Nanobody variants at the P17 loop of an annelid IRF-type domain

The most distinctive residue of this site is P17 of the target, a proline in the exposed loop G14-D15-V16-P17-G18. It offers a rigid, nonpolar surface, while the glycines around it leave backbone groups open to hydrogen bonding. The target is an IRF tryptophan pentad repeat domain-containing protein from Annelida, and the sequence used may be one domain of it. Next to the loop lie strand residues L19, E20, R30, L32 and F101. Further out are L44 and H45 on a helix, and the loop residues N40, T42, Y98 and E99.

Target sequence: MLLRPWLELHLETGDVPGLEWVDRSRSMFRILWKHRSKGNWTSLHGAVFVEWAKNTGRYSDNMDSRPNYAHLKTRLRCAINKAPDIEEVESLTNMRAYEPFKVYKFLPKPG

The binder is a nanobody with a very short CDR3. Its residues are numbered sequentially along the chain, not by an antibody scheme.

Starting nanobody: DVQLVESGGGLVQPGGSLRLSCAASESISGIGQMAWYRQGPGEQRELVAVISSSGIADYADSVKGRFTISRDNAKNMVYLLMSNLRPEDTAVYYCNRLGGGPWGQGTQVTVSS

Here is the predicted structure of the unmutated complex.
Amino acid sequence: MLLRPWLELHLETGDVPGLEWVDRSRSMFRILWKHRSKGNWTSLHGAVFVEWAKNTGRYSDNMDSRPNYAHLKTRLRCAINKAPDIEEVESLTNMRAYEPFKVYKFLPKPG
Amino acid sequence: DVQLVESGGGLVQPGGSLRLSCAASESISGIGQMAWYRQGPGEQRELVAVISSSGIADYADSVKGRFTISRDNAKNMVYLLMSNLRPEDTAVYYCNRLGGGPWGQGTQVTVSS
Repeated sequence: MLLRPWLELHLETGDVPGLEWVDRSRSMFRILWKHRSKGNWTSLHGAVFVEWAKNTGRYSDNMDSRPNYAHLKTRLRCAINKAPDIEEVESLTNMRAYEPFKVYKFLPKPG
Repeated sequence: DVQLVESGGGLVQPGGSLRLSCAASESISGIGQMAWYRQGPGEQRELVAVISSSGIADYADSVKGRFTISRDNAKNMVYLLMSNLRPEDTAVYYCNRLGGGPWGQGTQVTVSS
């Protein structure tokens, strides 16, 4: 599934921890973005990155213990950065929040 | 400005069970993801379980298979059923929207042999 349809599906169902709408018009969403090295990090903070990797066929259970969450996070960040119809809303992103997060918006589609 | 009141904590032996409750002062039906956090001695609050407004749940690896989160939107309640408890589950447990917000007082869970 391509990135935007994938995001819209999971935003609608609410089934991915840390991925949810932040506005009533459903044009902006946030992704929890906690650094793996934080002492209060749990696998729930990595859920969105794992689920994206499963969608692209890049997730593998043949690793002995844990996914490489830093790598999976980078893959999602790169996919979003390449998407012409998704922009970060830097004024609403808060990496200093108790649970750091980035906010993105979907760009309007032509008429 | 949602007030949260956690309850149901207590002393329990290893292997025991507890059910925590969280009462919200306002409707939670519009909050997409509700969560339980815990804070052990000398630790930061950590996220352990999340549940969507439609009842889809997920868990941190440390509690998966032992804890069950549920929510009752009509009663403005969130629950955490904890089974097969271990000493490392000892913590103050808090509920909140995923991502945090104003915190309640929490409820103490102590698992001791």

In the starting model, Q33 in CDR1 used its side chain to hydrogen-bond to the backbone of target G14, V16, G18 and L19. From CDR2, V50 and D58 touched P17, S52 touched G14 and I56 touched D15. In CDR3, L98 sat against P17 and L32. Framework residues Y37, Q44, R45, E46, L47, A60, D61 and W103 covered the outer rim. The structures here are computer models, and the binding outcomes are labels derived from scores on those models, not measurements. Each variant is compared with the baseline, meaning the best design up to that point.

1. The first mutation was L98F, in CDR3. The variant was a poorer predicted binder than the baseline, which stayed as it was. L98 had rested against target P17 and L32, with its backbone hydrogen-bonded to R30. F98 kept all of that and also reached G18 and L44, while the neighbouring R97 formed a salt bridge with E20. In exchange, Q33 lost its hydrogen bond to the backbone of G14, and Q44 and E46 came away from N40. The larger ring probably disturbed more around it than its own added contacts were worth.

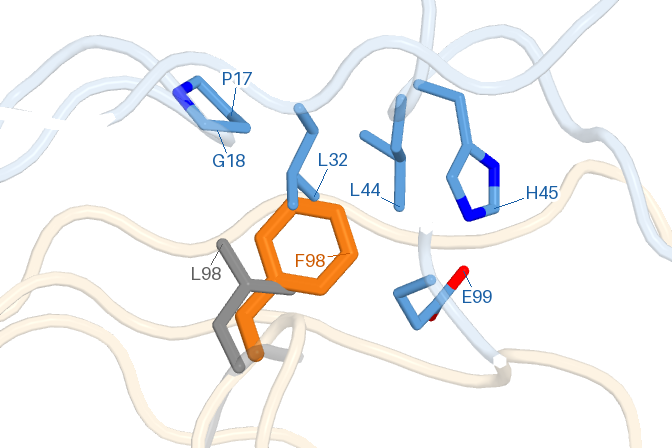
Close-up of L98F, with the old side chain in gray, the new one in orange and target residues P17, G18, L32, L44, H45 and E99 in blue. Only one of the repeated predictions is pictured each time, with dashes for its possible hydrogen bonds; the text follows the consensus of the predictions, so the two can differ.

2. G99S placed a small polar side chain next door in CDR3. It was predicted to be neutral, and the baseline was kept. G99 had made only slight contact with target R30 and E99. S99 settled against R30, and Q33 gained contact with P17, but the backbone hydrogen bond from L98 to R30 disappeared, as did the contact between E46 and N40. These small gains and losses may simply have offset each other.

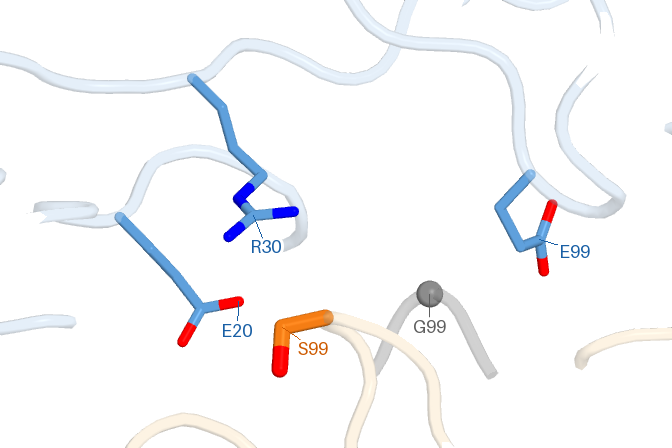
Close-up of G99S beside target residues E20, R30 and E99.

3. V50I lengthened a nonpolar side chain in CDR2. The variant was predicted to be deleterious, so V50 remained. Both valine and isoleucine lay against target P17, so the extra carbon brought no new partner. Elsewhere, the S54 side chain gained a hydrogen bond to the backbone of T13, but the backbone hydrogen bonds from L47 to T42 and from D61 to S43 were lost, along with E46's contact with N40. The added bulk may have shifted the framework edge slightly away from the target.

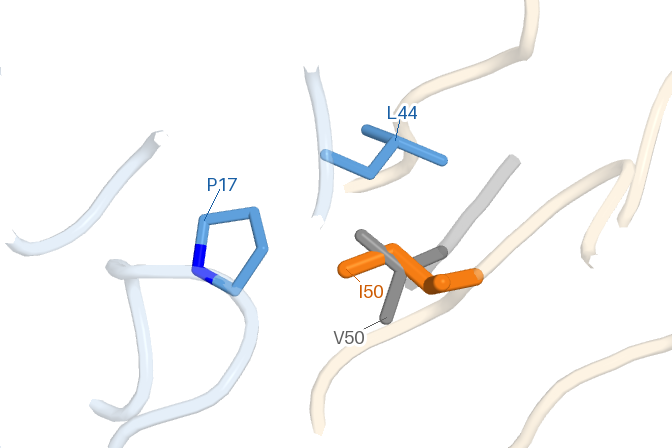
Close-up of V50I against target residues P17 and L44.

4. At position 58 in CDR2, D58E kept the negative charge on a longer side chain. This was a poorer predicted binder, and the baseline did not change. D58 had touched both P17 and L44 of the target, whereas E58 touched only P17. V50 also lost its contact with P17, L47 its backbone hydrogen bond to T42, and E46 its contact with N40. A longer charged group appears to gain nothing beside a nonpolar proline.

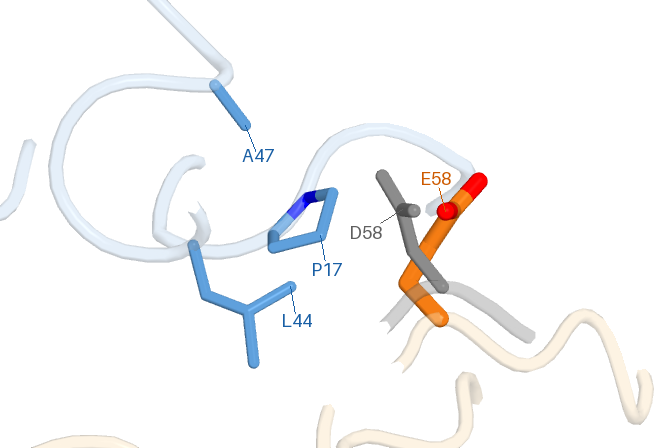
Close-up of D58E near target residues P17, L44 and A47.

5. D58F replaced the same acid with a large aromatic side chain. The variant was a better predicted binder and became the new baseline, so F58 was carried forward. D58 had touched P17 and L44; F58 lay against P17 and D15 instead. The Q44 side chain also gained a hydrogen bond to the backbone of N40. The change had costs: Q33 lost its bond to the backbone of G14, L47 its backbone bond to T42, and E46 its contact with N40. A likely reason for the net gain is that a nonpolar aromatic ring suits a proline better than a charged group does.

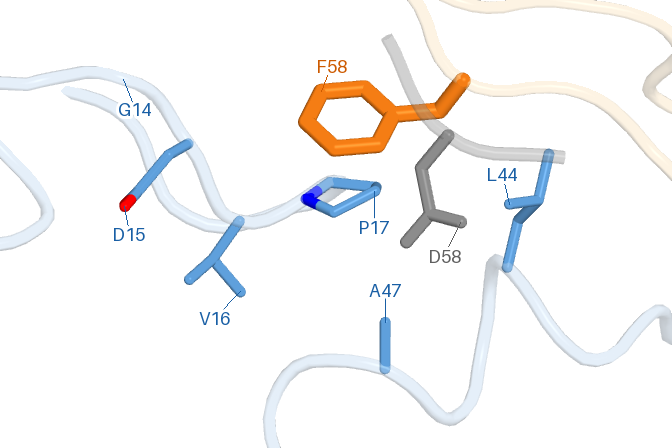
Close-up of D58F with target residues G14, D15, V16, P17, L44 and A47.

6. G99V, now on the D58F background, put a branched nonpolar side chain into CDR3. It was predicted to be neutral, and the baseline stood. G99 had only grazed target R30, L32 and E99, while V99 made firmer contact with R30 and F101. Against that, R45 lost its backbone hydrogen bond to N40, and L98 lost its own to R30. The new nonpolar contact was perhaps just enough to pay for the lost bonds.

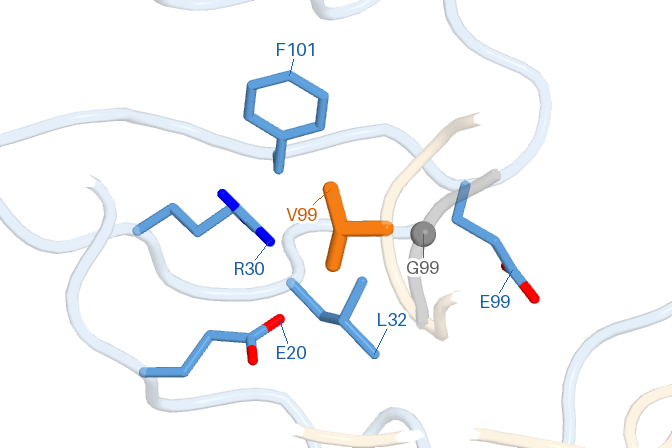
Close-up of G99V with target residues E20, R30, L32, E99 and F101.

7. R97W exchanged a positive charge in CDR3 for a large aromatic side chain. The variant ranked level with the baseline, a neutral prediction, and R97 was retained. R97 sat near target R30, two positive charges close together. W97 removed that repulsion but found no lasting partner on the target, and the only gain elsewhere was at S52, which touched G14. Relief from the like charges may have been small, or offset by something the contacts do not show.

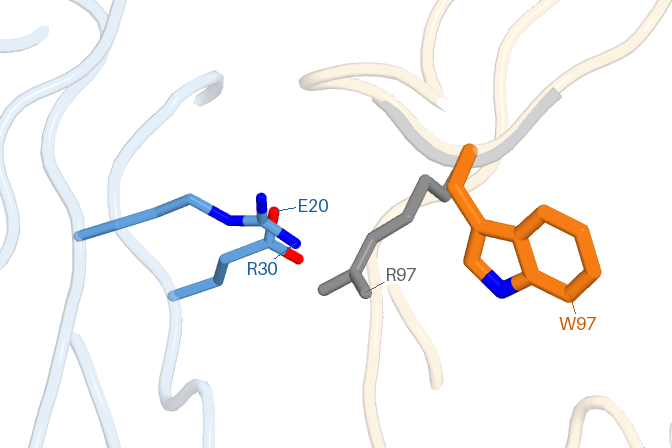
Close-up of R97W near target residues E20 and R30.

8. Y59F removed a single hydroxyl group at the end of CDR2. The mutation was predicted to make no real difference, and Y59 was kept. Tyrosine and phenylalanine alike made only marginal contact with target L44, and nothing else at the interface changed. The hydroxyl had no partner on the target, which fits the flat result.

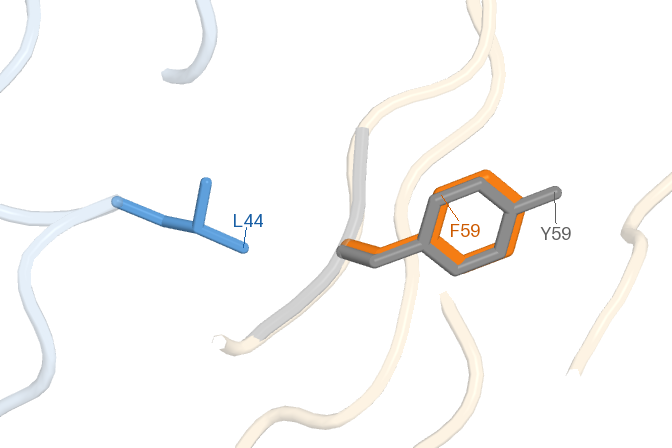
Close-up of Y59F beside target residue L44.

9. G99L gave position 99 a longer nonpolar side chain than serine or valine. This variant was a better predicted binder, and it became the baseline, now carrying D58F/G99L. Where G99 had only grazed R30, L32 and E99, L99 lay against G18, E20, R30, L32 and F101 of the target, and its backbone hydrogen-bonded to R30. That bond took the place of the one L98 had made to R30. R45's backbone bond to N40 and Q33's contact with E20 were lost. Leucine's greater reach over the nonpolar L32 and F101 probably explains why it did more than valine.

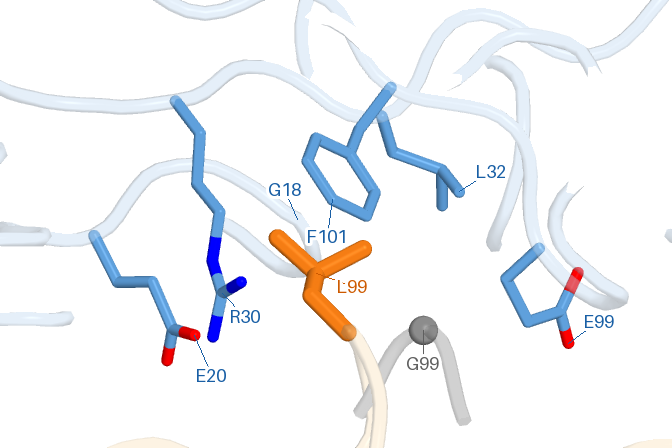
Close-up of G99L among target residues G18, E20, R30, L32, E99 and F101.

10. S52I swapped a small polar side chain in CDR2 for a bulky nonpolar one. The variant was a much poorer predicted binder, and S52 stayed. S52 had touched target G14, but I52 moved to D15, where I56 and F58 had both been in contact and now were not. Q33 also lost its backbone hydrogen bond to E20, though L98 gained contact with P17. The larger side chain seems to have crowded out its neighbours.

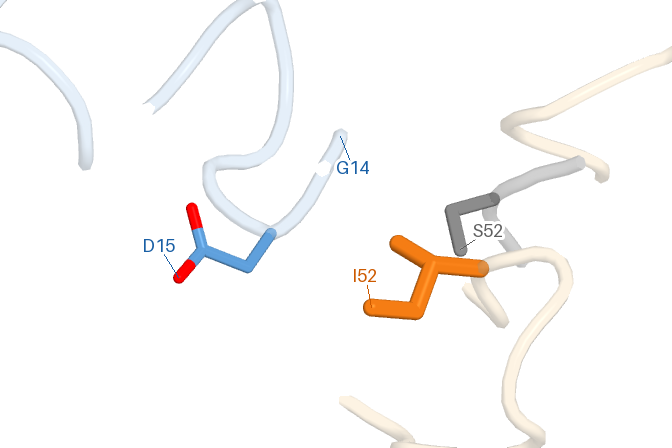
Close-up of S52I at target residues G14 and D15.

11. Q33L, in CDR1, removed a polar side chain of similar size. It was predicted to be strongly deleterious, and the baseline held. Q33's side chain had hydrogen-bonded to the backbone of target V16, G18 and L19, and all three bonds vanished. L33 still touched P17, added G18, and kept the backbone hydrogen bond to E20. L99 lost its contact with F101. Nonpolar contact could not, it seems, replace the lost hydrogen bonds.

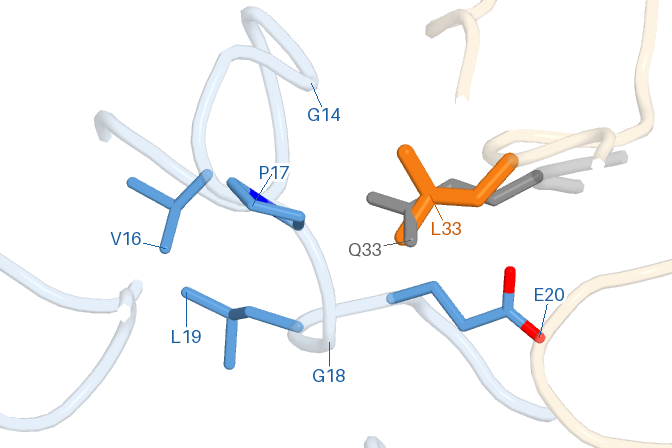
Close-up of Q33L with target residues G14, V16, P17, G18, L19 and E20.

12. S52R brought a long, positively charged side chain to CDR2. The outcome was a much poorer predicted binder, so serine was kept again. Judged by its own contacts, R52 looked productive: it stayed against target G14 and its side chain hydrogen-bonded to the backbone of G14, V16 and L19. But Q33 lost its bonds to the backbone of V16 and L19 and its contact with P17, turning instead to the side of E20. The arginine probably took over partners that Q33 already served, at a net loss.

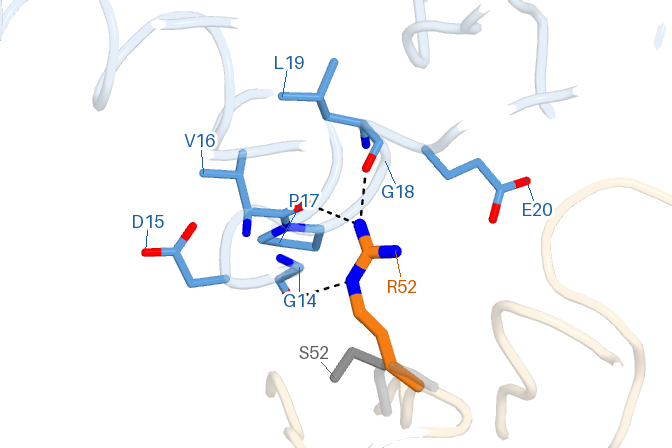
Close-up of S52R with target residues G14, D15, V16, P17, G18, L19 and E20.

13. F58Y added a hydroxyl to the aromatic ring in CDR2. The variant was a poorer predicted binder, and F58 remained. Y58 kept the contacts with target D15 and P17, and its side chain gained a hydrogen bond to the backbone of D15. Nothing was lost elsewhere, so the contacts do not explain the drop.

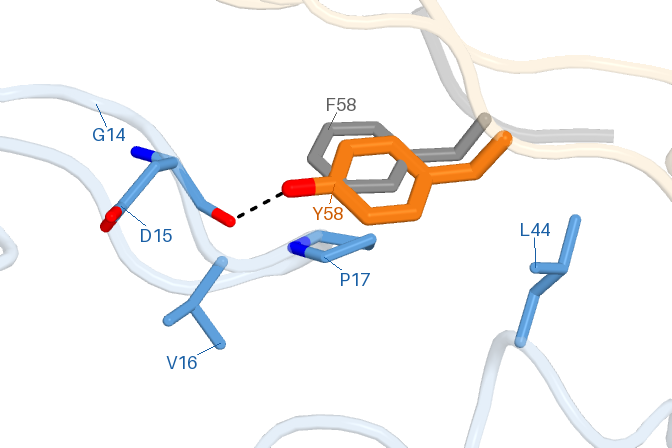
Close-up of F58Y with target residues G14, D15, V16, P17 and L44.

14. Q33I tested a branched nonpolar side chain in CDR1. It was predicted to be highly deleterious, leaving the baseline in place. The three side-chain hydrogen bonds to the backbone of target V16, G18 and L19 were lost, together with the contact with P17 and the backbone bond to E20. I33 only rested against E20, and L99 came away from G18. As with leucine, the missing polar group is the likeliest cause.

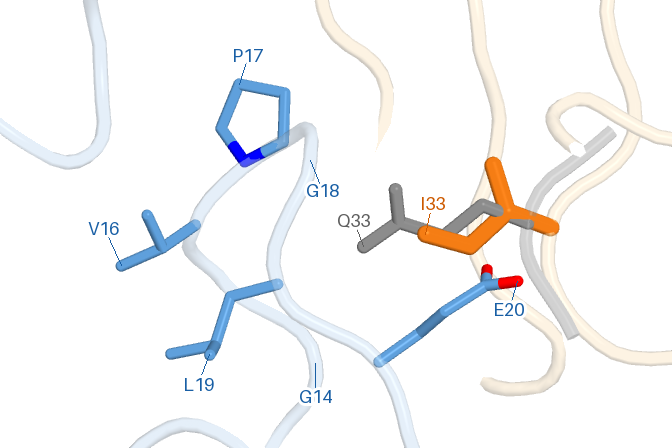
Close-up of Q33I with target residues G14, V16, P17, G18, L19 and E20.

15. S52Q put a longer, uncharged polar side chain in CDR2. This variant too was a far poorer predicted binder, and the baseline was unchanged. Q52 kept the contact with target G14 and added side-chain hydrogen bonds to the backbone of G14 and V16, with no contact lost elsewhere. On paper that is a gain, so the listed contacts do not account for the result. Size is one possible reason, since glutamine is much larger than serine.

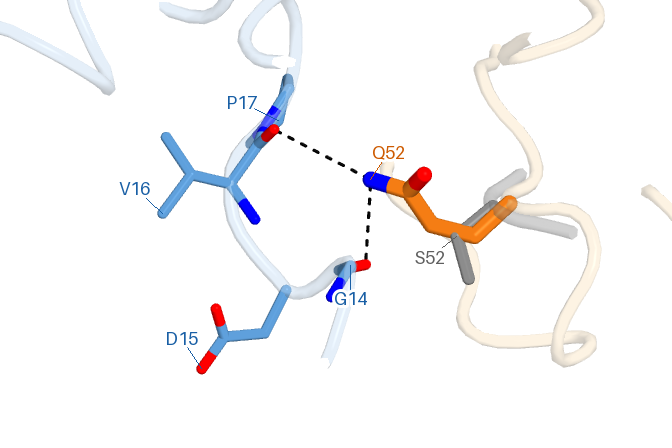
Close-up of S52Q with target residues G14, D15, V16 and P17.

16. R97D reversed the charge in CDR3. The mutation was predicted to be strongly deleterious, and R97 stayed. An acid near target R30 might be expected to help, yet D97 formed no lasting contact with the target. Meanwhile L99 lost its contacts with G18 and E20 and its backbone hydrogen bond to R30. Q33 gained contact with E20 and L98 with L32. The weakened hold of L99 is the most plausible reason for the drop.

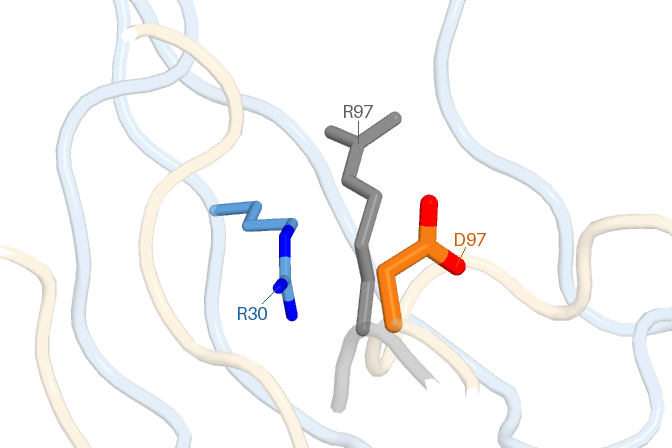
Close-up of R97D near target residue R30.

17. F58V replaced the aromatic ring in CDR2 with a small nonpolar side chain. It made a poorer predicted binder, and F58 was kept. V58 still touched target P17 and picked up L44, but lost D15, while L98 gained contact with P17. Being nonpolar was evidently not sufficient here; the size or aromatic character of phenylalanine probably matters as well.

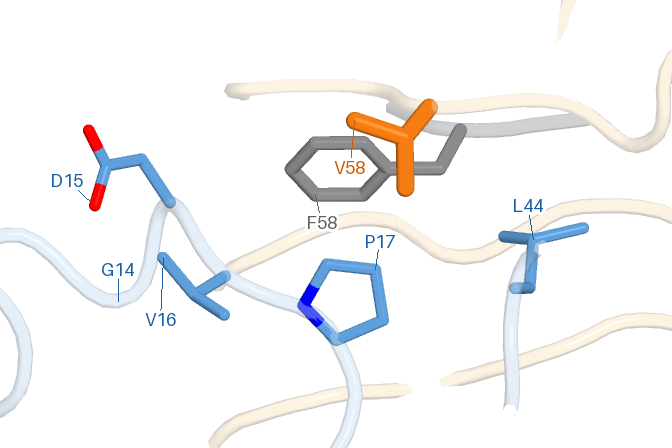
Close-up of F58V with target residues G14, D15, V16, P17 and L44.

18. L98N put a polar side chain in the middle of CDR3. The variant was a much poorer predicted binder than the baseline. L98 had made light contact with target P17, G18 and E99, and N98 made equally light contact with G18 and L32. The larger losses were nearby: L99 came away from G18 and E20, and Q44 from N40. A polar side chain probably suits this largely nonpolar patch less well than leucine.

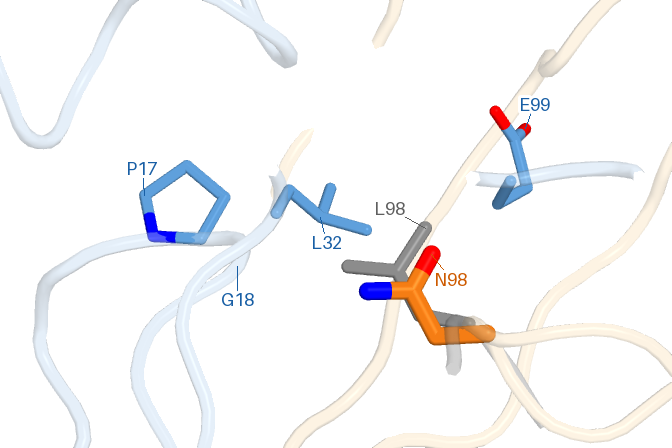
Close-up of L98N with target residues P17, G18, L32 and E99.

The best design overall was therefore D58F/G99L, the baseline since the ninth variant. It was a far better predicted binder than the starting nanobody, and its modelled interface was a confident one.

Final nanobody: DVQLVESGGGLVQPGGSLRLSCAASESISGIGQMAWYRQGPGEQRELVAVISSSGIAFYADSVKGRFTISRDNAKNMVYLLMSNLRPEDTAVYYCNRLLGGPWGQGTQVTVSS

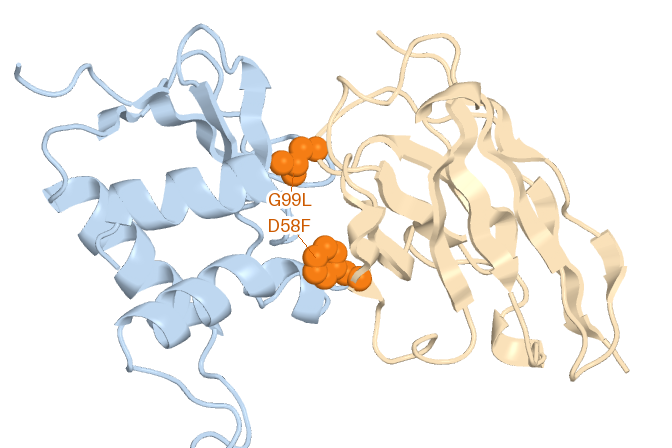
The whole final complex, with the target in pale blue, the binder in pale orange and the side chains changed from the start, F58 and L99, as orange spheres.

What this target wants from a binder, as far as the predictions go, is a nonpolar grip on either side of P17 and a polar anchor between. At position 58, they favor phenylalanine against target P17 and D15: aspartate, glutamate, valine and tyrosine all ranked lower, the last for no visible reason. At position 99, they favor leucine, long enough to cover R30, L32 and F101; serine and valine gave no gain over glycine. At position 33, they favor glutamine, whose side chain bonds to the exposed backbone of V16, G18 and L19, and nonpolar replacements are best avoided.

Position 52 calls for a small side chain. Isoleucine, arginine and glutamine were all much worse than serine, even where they added hydrogen bonds, so a higher bond count is no guarantee of a better prediction. Leucine is favored at position 98 over both phenylalanine and asparagine, and valine over isoleucine at position 50. At position 97, an acid is best avoided despite the nearby R30, while tryptophan, tested before G99L was present, was no better than arginine. Position 59 seems to tolerate the loss of its hydroxyl. D58F and G99L were each predicted to help when added, but G99L was tested only with F58 already in place, so its value alone remains unknown.